# A nanobody against a helical face of a bacterial HEPN domain

A helical surface that mixes charged, polar and nonpolar side chains poses an awkward chemical problem. Its polar groups are already satisfied by water, so a binder must replace the hydrogen bonds it displaces while fitting against the nonpolar patches between them. Here the surface belonged to a bacterial HEPN domain-containing protein, and the binder was a 113-residue nanobody. All structures and changes in binding were computed, not measured.

Target sequence: MGRHRGRPRQTELRRAVSAAYYAIFHVLAACGANLLVGTTRAHRSQPAWRQTYRSLEHRQAKNQCNIRQVMNRFPADIQAFGEQFVAMQVRRHEADYDPLATFSRSTVQQWIDETEKVIDLFQKTQRLDRCAFAVFVLFKLRR

Starting nanobody: QVQLQESGGGLVQAGGSLRLSCAASGNTDTINRRGWYRQAPGKEREFVAAITYNGSPSYADSVKGRFTISRDNAKNTVYLQMNSLKPEDTAVYYCASLAGLYWGQGTQVTVSS

Backbone model:
């Protein structure tokens, strides 16, 4: 069955899953860099901004978003963002590395739509809450 | 790993009520938000309701005012009280966690006219 006859190729669907994950990942990285360093190029250190942006680590961010006792303290839209981040990281890992995984167009589209919605709502939350969340996911708890 | 088990589905007349339960077991320390989705035959799965660990609910527009989600954290259980049921509510109802990464097996709800 050809890729043009109503069923997209698995490679295209896997790429779409990966793209959705990187969208939410980069929103979080930019959130951290903007809130901790500054939003405008004219008024921030570019090297510090870039270093902060690149400090977001996939596994650490997932682990922090799974800490219920801390995540409970954030607004519901930040909690939903963290959960979507975890889910999409797992799905992206399956899309990248599991040769037995298959993806349907409708499921992948649903995940994309959900990811876009949580990103939009996250960006509308209060600045102080996003800042606290960004610090929490960027830095290990020192204990 | 997390296991989710739904219960409480069945056959009910239009206007009636059902209460669904979803018990979680396994590594539940990471579970925060819990939700319900439903899928009618031939249709895509749709969001119904979700609740945060601290009890903040959200609902799809189609069920607002008729359905109430709640949770008992001591029992790791989430409930969906469904009132004023309509034939359009007929579906398999799924409990979900972590934005649909974990699903239960589903419970059938059938609303007859």
């Amino acid at each position: 069955m050809g890729r043009h006859r109503g069923r997209p190729r698995q490679t295209e669907l896997r790429r779409a899953v990966s793209a959705a994950y990187y969208a939410i990942f980069h929103v979080l990285a930019a959130c951290g860099a903007n809130l901790l360093v500054g939003t405008t190029r004219a008024h921030r250190s570019q090297p510090a901004w870039r270093q902060t942006y690149r400090s977001l680590e996939h596994r650490q961010a997932k682990n922090q978003c799974n800490i219920r006792q801390v995540m409970n303290r954030f607004p519901a839209d930040i909690q939903a963002f963290g959960e979507q981040f975890v889910a999409m990281q797992v799905r992206r890992h399956e899309a990248d590395y599991d040769p037995l995984a298959t993806f349907s167009r409708s499921t992948v589209q649903q995940w994309i739509d959900e990811t876009e919605k949580v990103i939009d709502l996250f960006q509308k939350t209060q600045r102080l809450d996003r800042c606290a969340f960004a610090v929490f996911v960027l830095f290990k708890l020192r204990r | 790993q997390v296991q989710l088990q739904e219960s409480g589905g069945g056959l009910v007349q239009a206007g009636g009520s059902l209460r669904l339960s979803c018990a979680a077991s396994g590594n539940t320390d990471t579970i925060n938000r819990r939700g319900w989705y439903r899928q009618a035959p031939g249709k895509e799965r749709e969001f119904v309701a979700a609740i945060t660990y601290n009890g903040s609910p959200s609902y799809a527009d189609s069920v607002k005012g008729r359905f109430t989600i709640s949770r008992d954290n001591a029992k790791n259980t989430v409930y969906l009280q469904m009132n004023s049921l309509k034939p359009e509510d007929t579906a398999v109802y799924y409990c979900a966690s972590l934005a649909g990464l974990y699903w239960g097996q589903g419970t059938q709800v059938t609303v007859s006219s």

Residues are numbered sequentially along each chain, not by an antibody convention. At the start, the binder's CDR1 lay against target N66, R68 and the stretch from Q79 to E83. CDR2 reached toward target N72, and CDR3 ran from target E83 to R91. Each trial edited the binder and was compared with the reference, the best design up to that point.

## The three loops across the helices

For D29Y in CDR1, predicted binding was lower. The aspartate had only grazed target N66 and R68, while the tyrosine brushed target Q110 in a different pose. Trading a small acid near an arginine for an aromatic ring may have weakened the original arrangement.

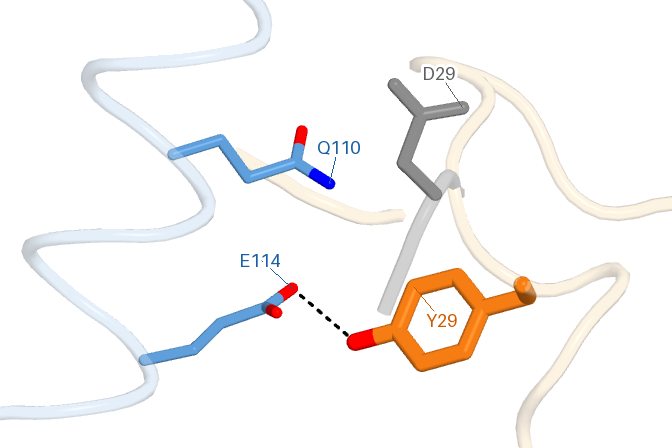
D29Y near target Q110 and E114, with the old binder laid onto the new pose; in close-ups, old side chains are gray, new ones orange and target residues blue. Dashes in these pictures mark polar contacts in a single prediction; the description keeps to bonds found in a majority of the models.

The sequence containing N32Q/Y53W/L98N was predicted to bind much more tightly and became the reference. In CDR1, N32 had rested on target R68 and hydrogen-bonded to Q79. The longer glutamine instead bonded to the backbone of target C65 and lay against R68, M71 and E83. In CDR2, W53 kept the tyrosine's contacts with target R68 and N72, while N98 in CDR3 made less contact with target E83 than leucine had.

The backbones of binder D29 and I31 also gained hydrogen bonds to target R68, and that of G100 to R91, although binder A99 left target Q84. Glutamine's reach was a plausible contributor, but no edit could be credited alone.

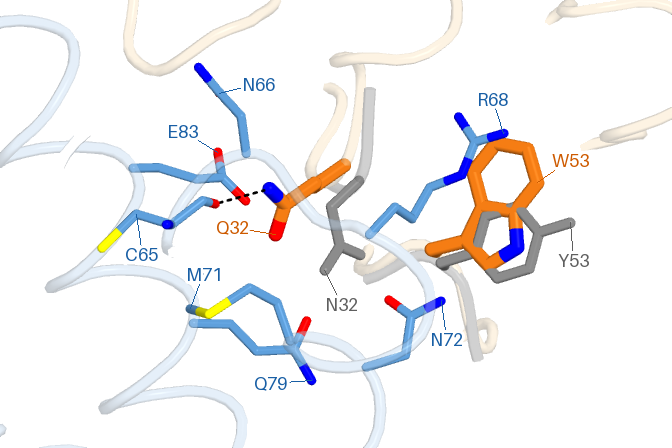
N32Q and Y53W with target C65, R68, M71, N72, Q79 and E83.

The computed outcome for N98D was a large loss. The asparagine had only skimmed target E83 and A87, and the variant had no reliable pose. Since the two side chains are nearly the same shape, repulsion between the new carboxylate and E83 was a likely cause.

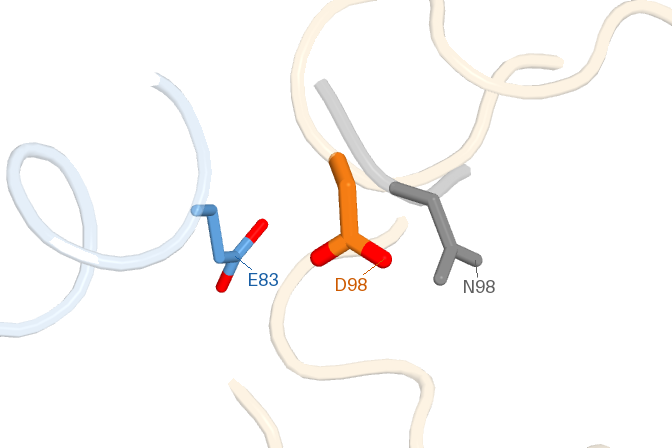
N98D beside target E83, with the variant laid onto the reference pose.

With T28L/N54D/L101V, one edit in each loop, binding would probably be severely compromised. Binder T28 had bonded to target R68 through its backbone, N54 had bonded to the backbone of target N72, and L101 had covered target A87, V90 and R91. Aspartate lacks asparagine's hydrogen-bond donor and valine is shorter than leucine, but no dependable pose emerged to test either explanation.

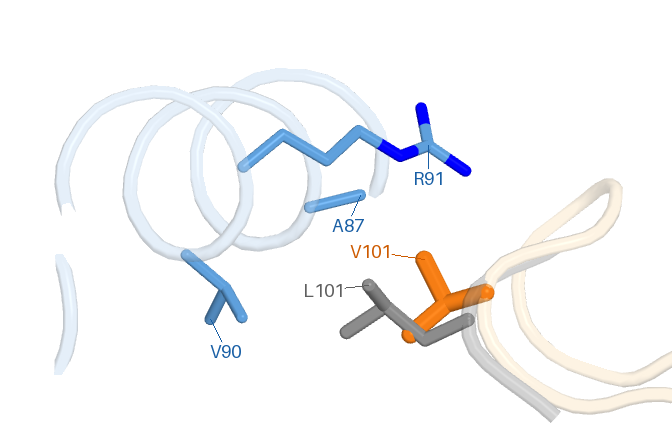
L101V near target A87, V90 and R91, with the variant laid onto the reference pose.

## The main chain along R68 and R91

For I31W in CDR1, modelled binding was far lower. The backbone hydrogen bond to target R68 dwindled to a passing contact, and the pose shifted. Binder Q32 came away from target R68 and M71, and binder A99 from target E83, suggesting that the bulky indole had displaced the loops.

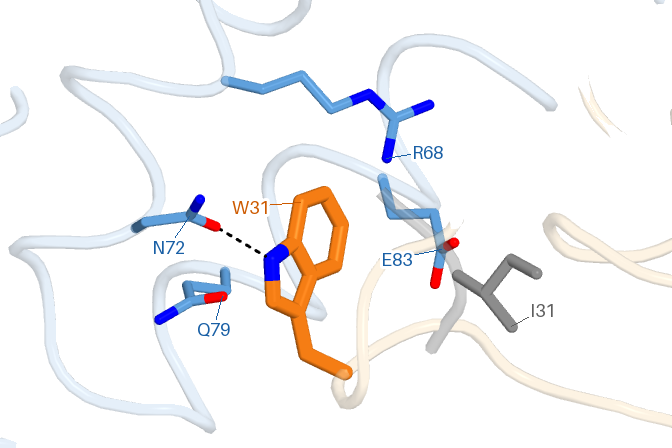
I31W with target R68, N72, Q79 and E83, the old binder laid onto the new pose.

The sequence containing N98S/A99K/L101V, all in CDR3, was expected to bind far more loosely. Binder A99 had fitted against target E83 while its backbone bonded to R91, with N98 and L101 on either side near A87. The variant could not be placed with confidence. Lysine might have crowded the site or repelled R91, although the three effects could not be separated.

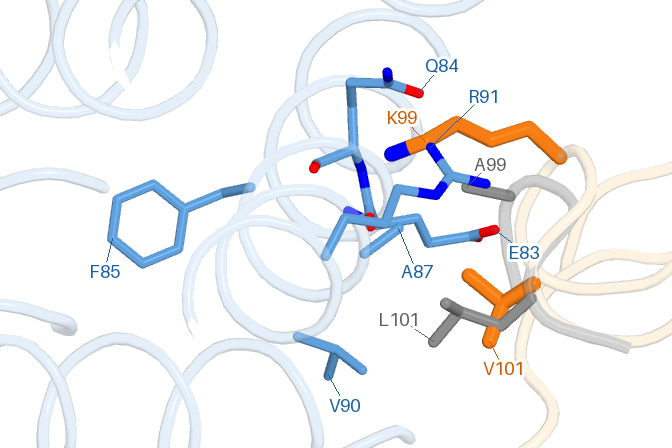
A99K and L101V near target E83, A87, V90 and R91, with the variant laid onto the reference pose.

The predicted result of G100S in CDR3 was a large loss. Serine kept the backbone bond to target R91, but the pose shifted. Binder D29 lost its bond to target R68, and binder Q32 and L101 lost contact with target E83 and A87, respectively. Glycine probably permitted a close approach or backbone conformation that even a small side chain disturbed.

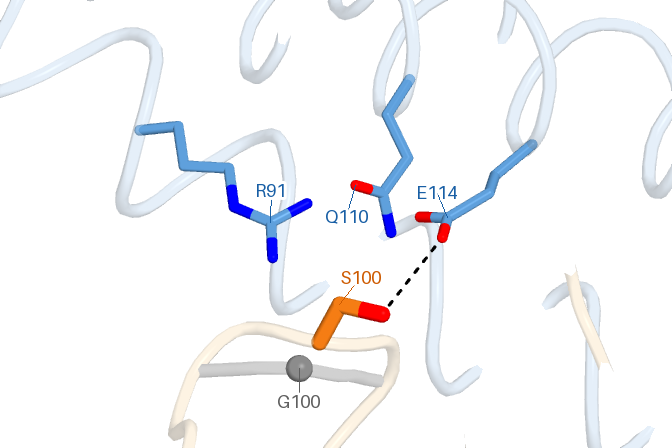
G100S with target R91, Q110 and E114.

With I31E, binding would probably be improved, and this variant became the reference. Position 31 kept its backbone bond to target R68, and the backbone of binder Q32 gained one to target E83. No salt bridge appeared, but a negative charge near the arginine may have offered longer-range attraction.

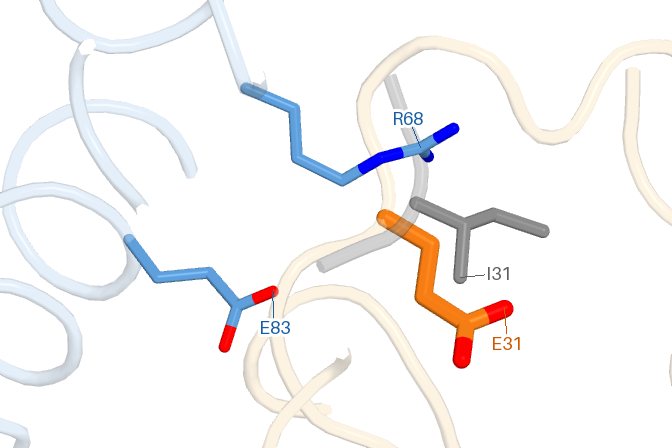
I31E with target R68 and E83.

## Side chains around M71, E83 and V90

For D29E/Q32F/N54G, computed binding was much lower. E29 retained the backbone bond to target R68. F32 spread over target C65, N66, R68, M71 and E83, but could not reproduce glutamine's hydrogen bond to C65. G54 gave up asparagine's hold on target N72. Two side-chain bonds to the target's backbone had thus disappeared together.

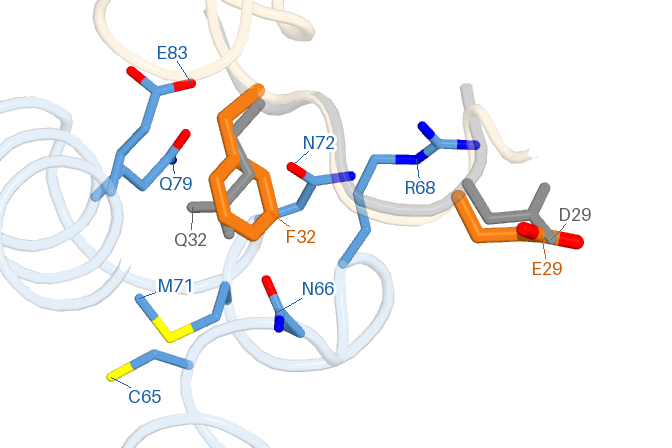
Q32F and D29E with target C65, N66, R68, M71 and E83.

The sequence containing L101H was predicted to bind much more loosely. Leucine had covered target A87 and V90, and the histidine variant had no trustworthy pose. A polar imidazole presumably made a poor partner for this small hydrocarbon patch.

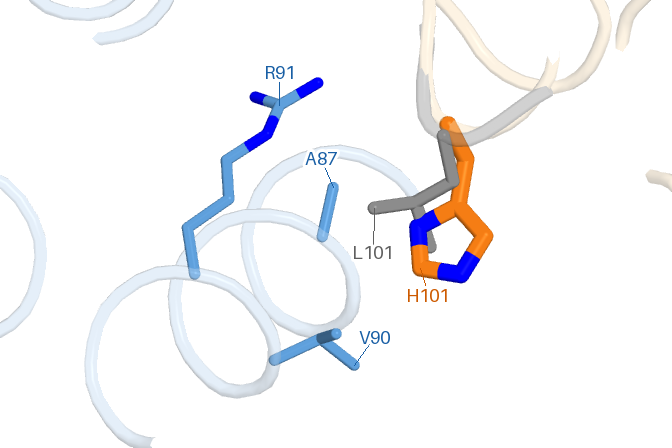
L101H near target A87, V90 and R91, with the variant laid onto the reference pose.

The modelled outcome for Q32F alone was a loss. The ring again made broad contact around target M71, but the bond to C65 and the backbone bond to E83 were gone. Packing apparently could not compensate for them. The milder loss here suggested that D29E, N54G or both had added to the cost of the earlier triple edit.

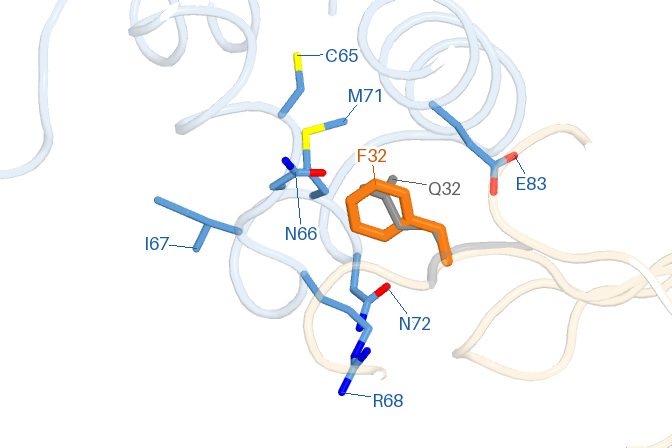
Q32F with target C65, N66, R68, M71 and E83.

With E31L/R33Y/A99D, binding would probably be badly compromised. Binder E31 had bonded to target R68 through its backbone, R33 had lain along target A80 and E83, and A99 had also adjoined E83. No credible pose remained. Removing a positive charge near E83 while adding a negative one was plausibly unfavorable, as was losing the acid near R68.

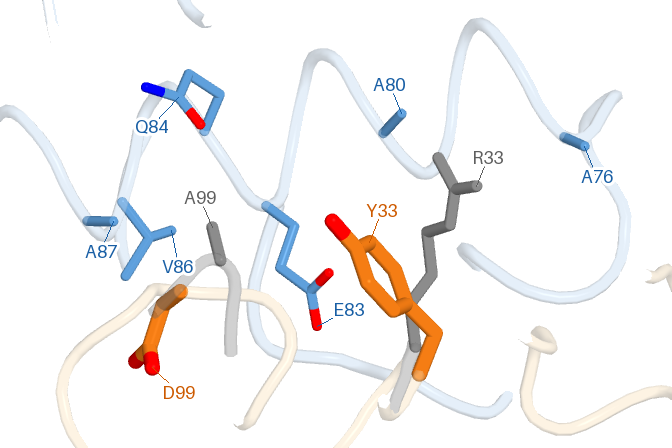
R33Y and A99D near target A80, E83 and A87, with the variant laid onto the reference pose.

For E31D, predicted binding was about steady, and the reference kept its glutamate. The backbone bond to target R68 persisted. Binder T52 gained contact with target A76 and Q79, while binder Q32 lost its backbone bond to target E83. Charge seemed to matter more than the acid's length.

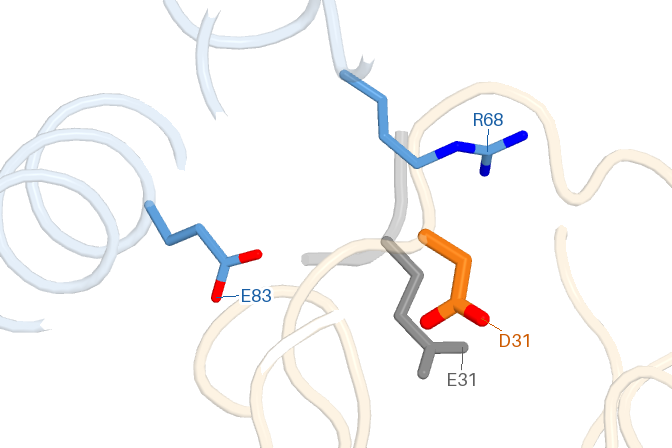
E31D with target R68 and E83.

The sequence containing E31Y/Q32K/N54Y was expected to bind far more loosely. The original residues had hydrogen-bonded to target R68, C65 and N72, respectively, and the variant gave no convincing pose. Added bulk and a lysine close to R68 were both possible causes.

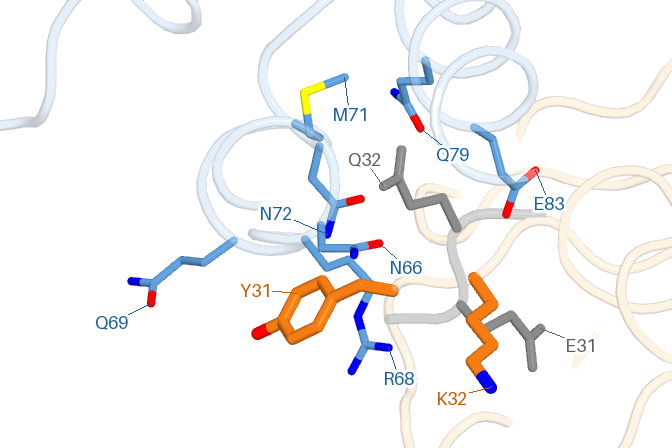
Q32K and E31Y near target N66, R68, M71 and N72, with the variant laid onto the reference pose.

## The tip of CDR3

The computed result of G100E was a loss. The backbone bond to target R91 faded to a glancing contact, and binder R33 no longer rested on target E83. Although its charge complemented R91, glutamate fell short of glycine, as serine had, again suggesting a need for glycine's compactness or flexibility.

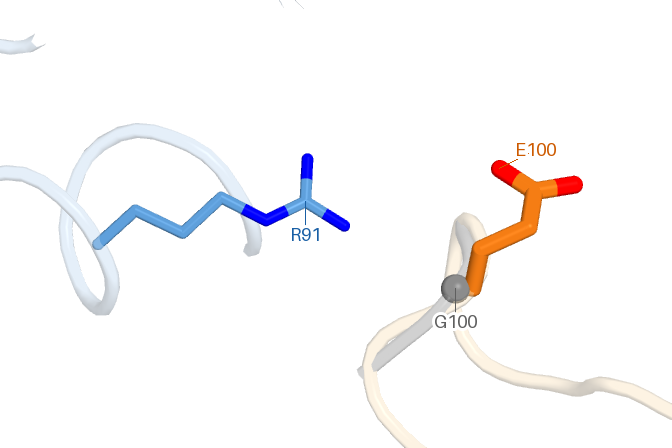
G100E beside target R91.

With A99Y, binding would probably be greatly compromised. Alanine's contacts with target E83 and R91 vanished. In a different pose, the tyrosine lay against target F74, D129 and A132 and formed hydrogen bonds with R73 and D129. The ring was probably too large for its original place.

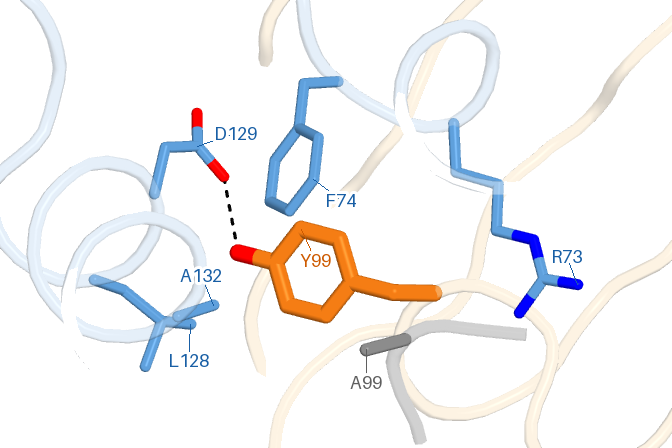
A99Y with target R73, F74, D129 and A132, the old binder laid onto the new pose.

## What the target asks of a binder

The best design carried I31E/N32Q/Y53W/L98N. It was predicted to bind far better than the start, with a confidently modelled interface that included a hydrogen bond from framework R45 to target Q110.

Final nanobody: QVQLQESGGGLVQAGGSLRLSCAASGNTDTEQRRGWYRQAPGKEREFVAAITWNGSPSYADSVKGRFTISRDNAKNTVYLQMNSLKPEDTAVYYCASNAGLYWGQGTQVTVSS

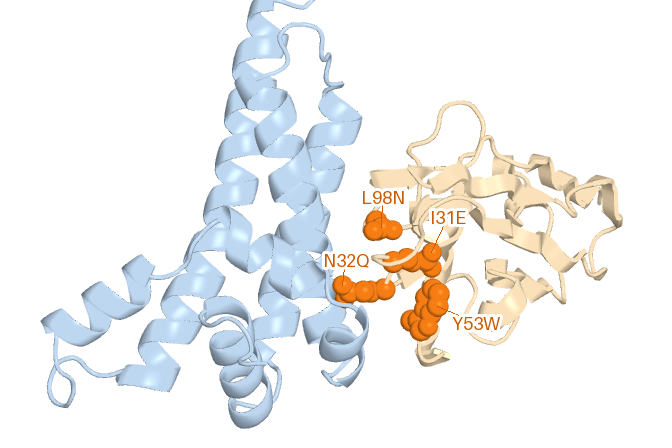
The final complex, with the target pale blue, the binder pale orange and side chains that differ from the start as orange spheres.

The predictions favor a binder that presents its backbone to two target arginines: positions 28, 29 and 31 to R68, and 99 and 100 to R91. Around these bonds they favor an acid at 31, glutamine at 32 to reach target C65, alanine at 99, glycine at 100 and leucine at 101 over target A87 and V90. Binder R33 beside target E83, W53 on R68 and N54 at N72 complete the interface, although none was tested alone.

The predictions disfavor an acid at 98, tyrosine at 29 or 99, tryptophan at 31, phenylalanine at 32 and histidine at 101. Above all, they favor side chains that leave the loops free to hydrogen-bond through their backbone.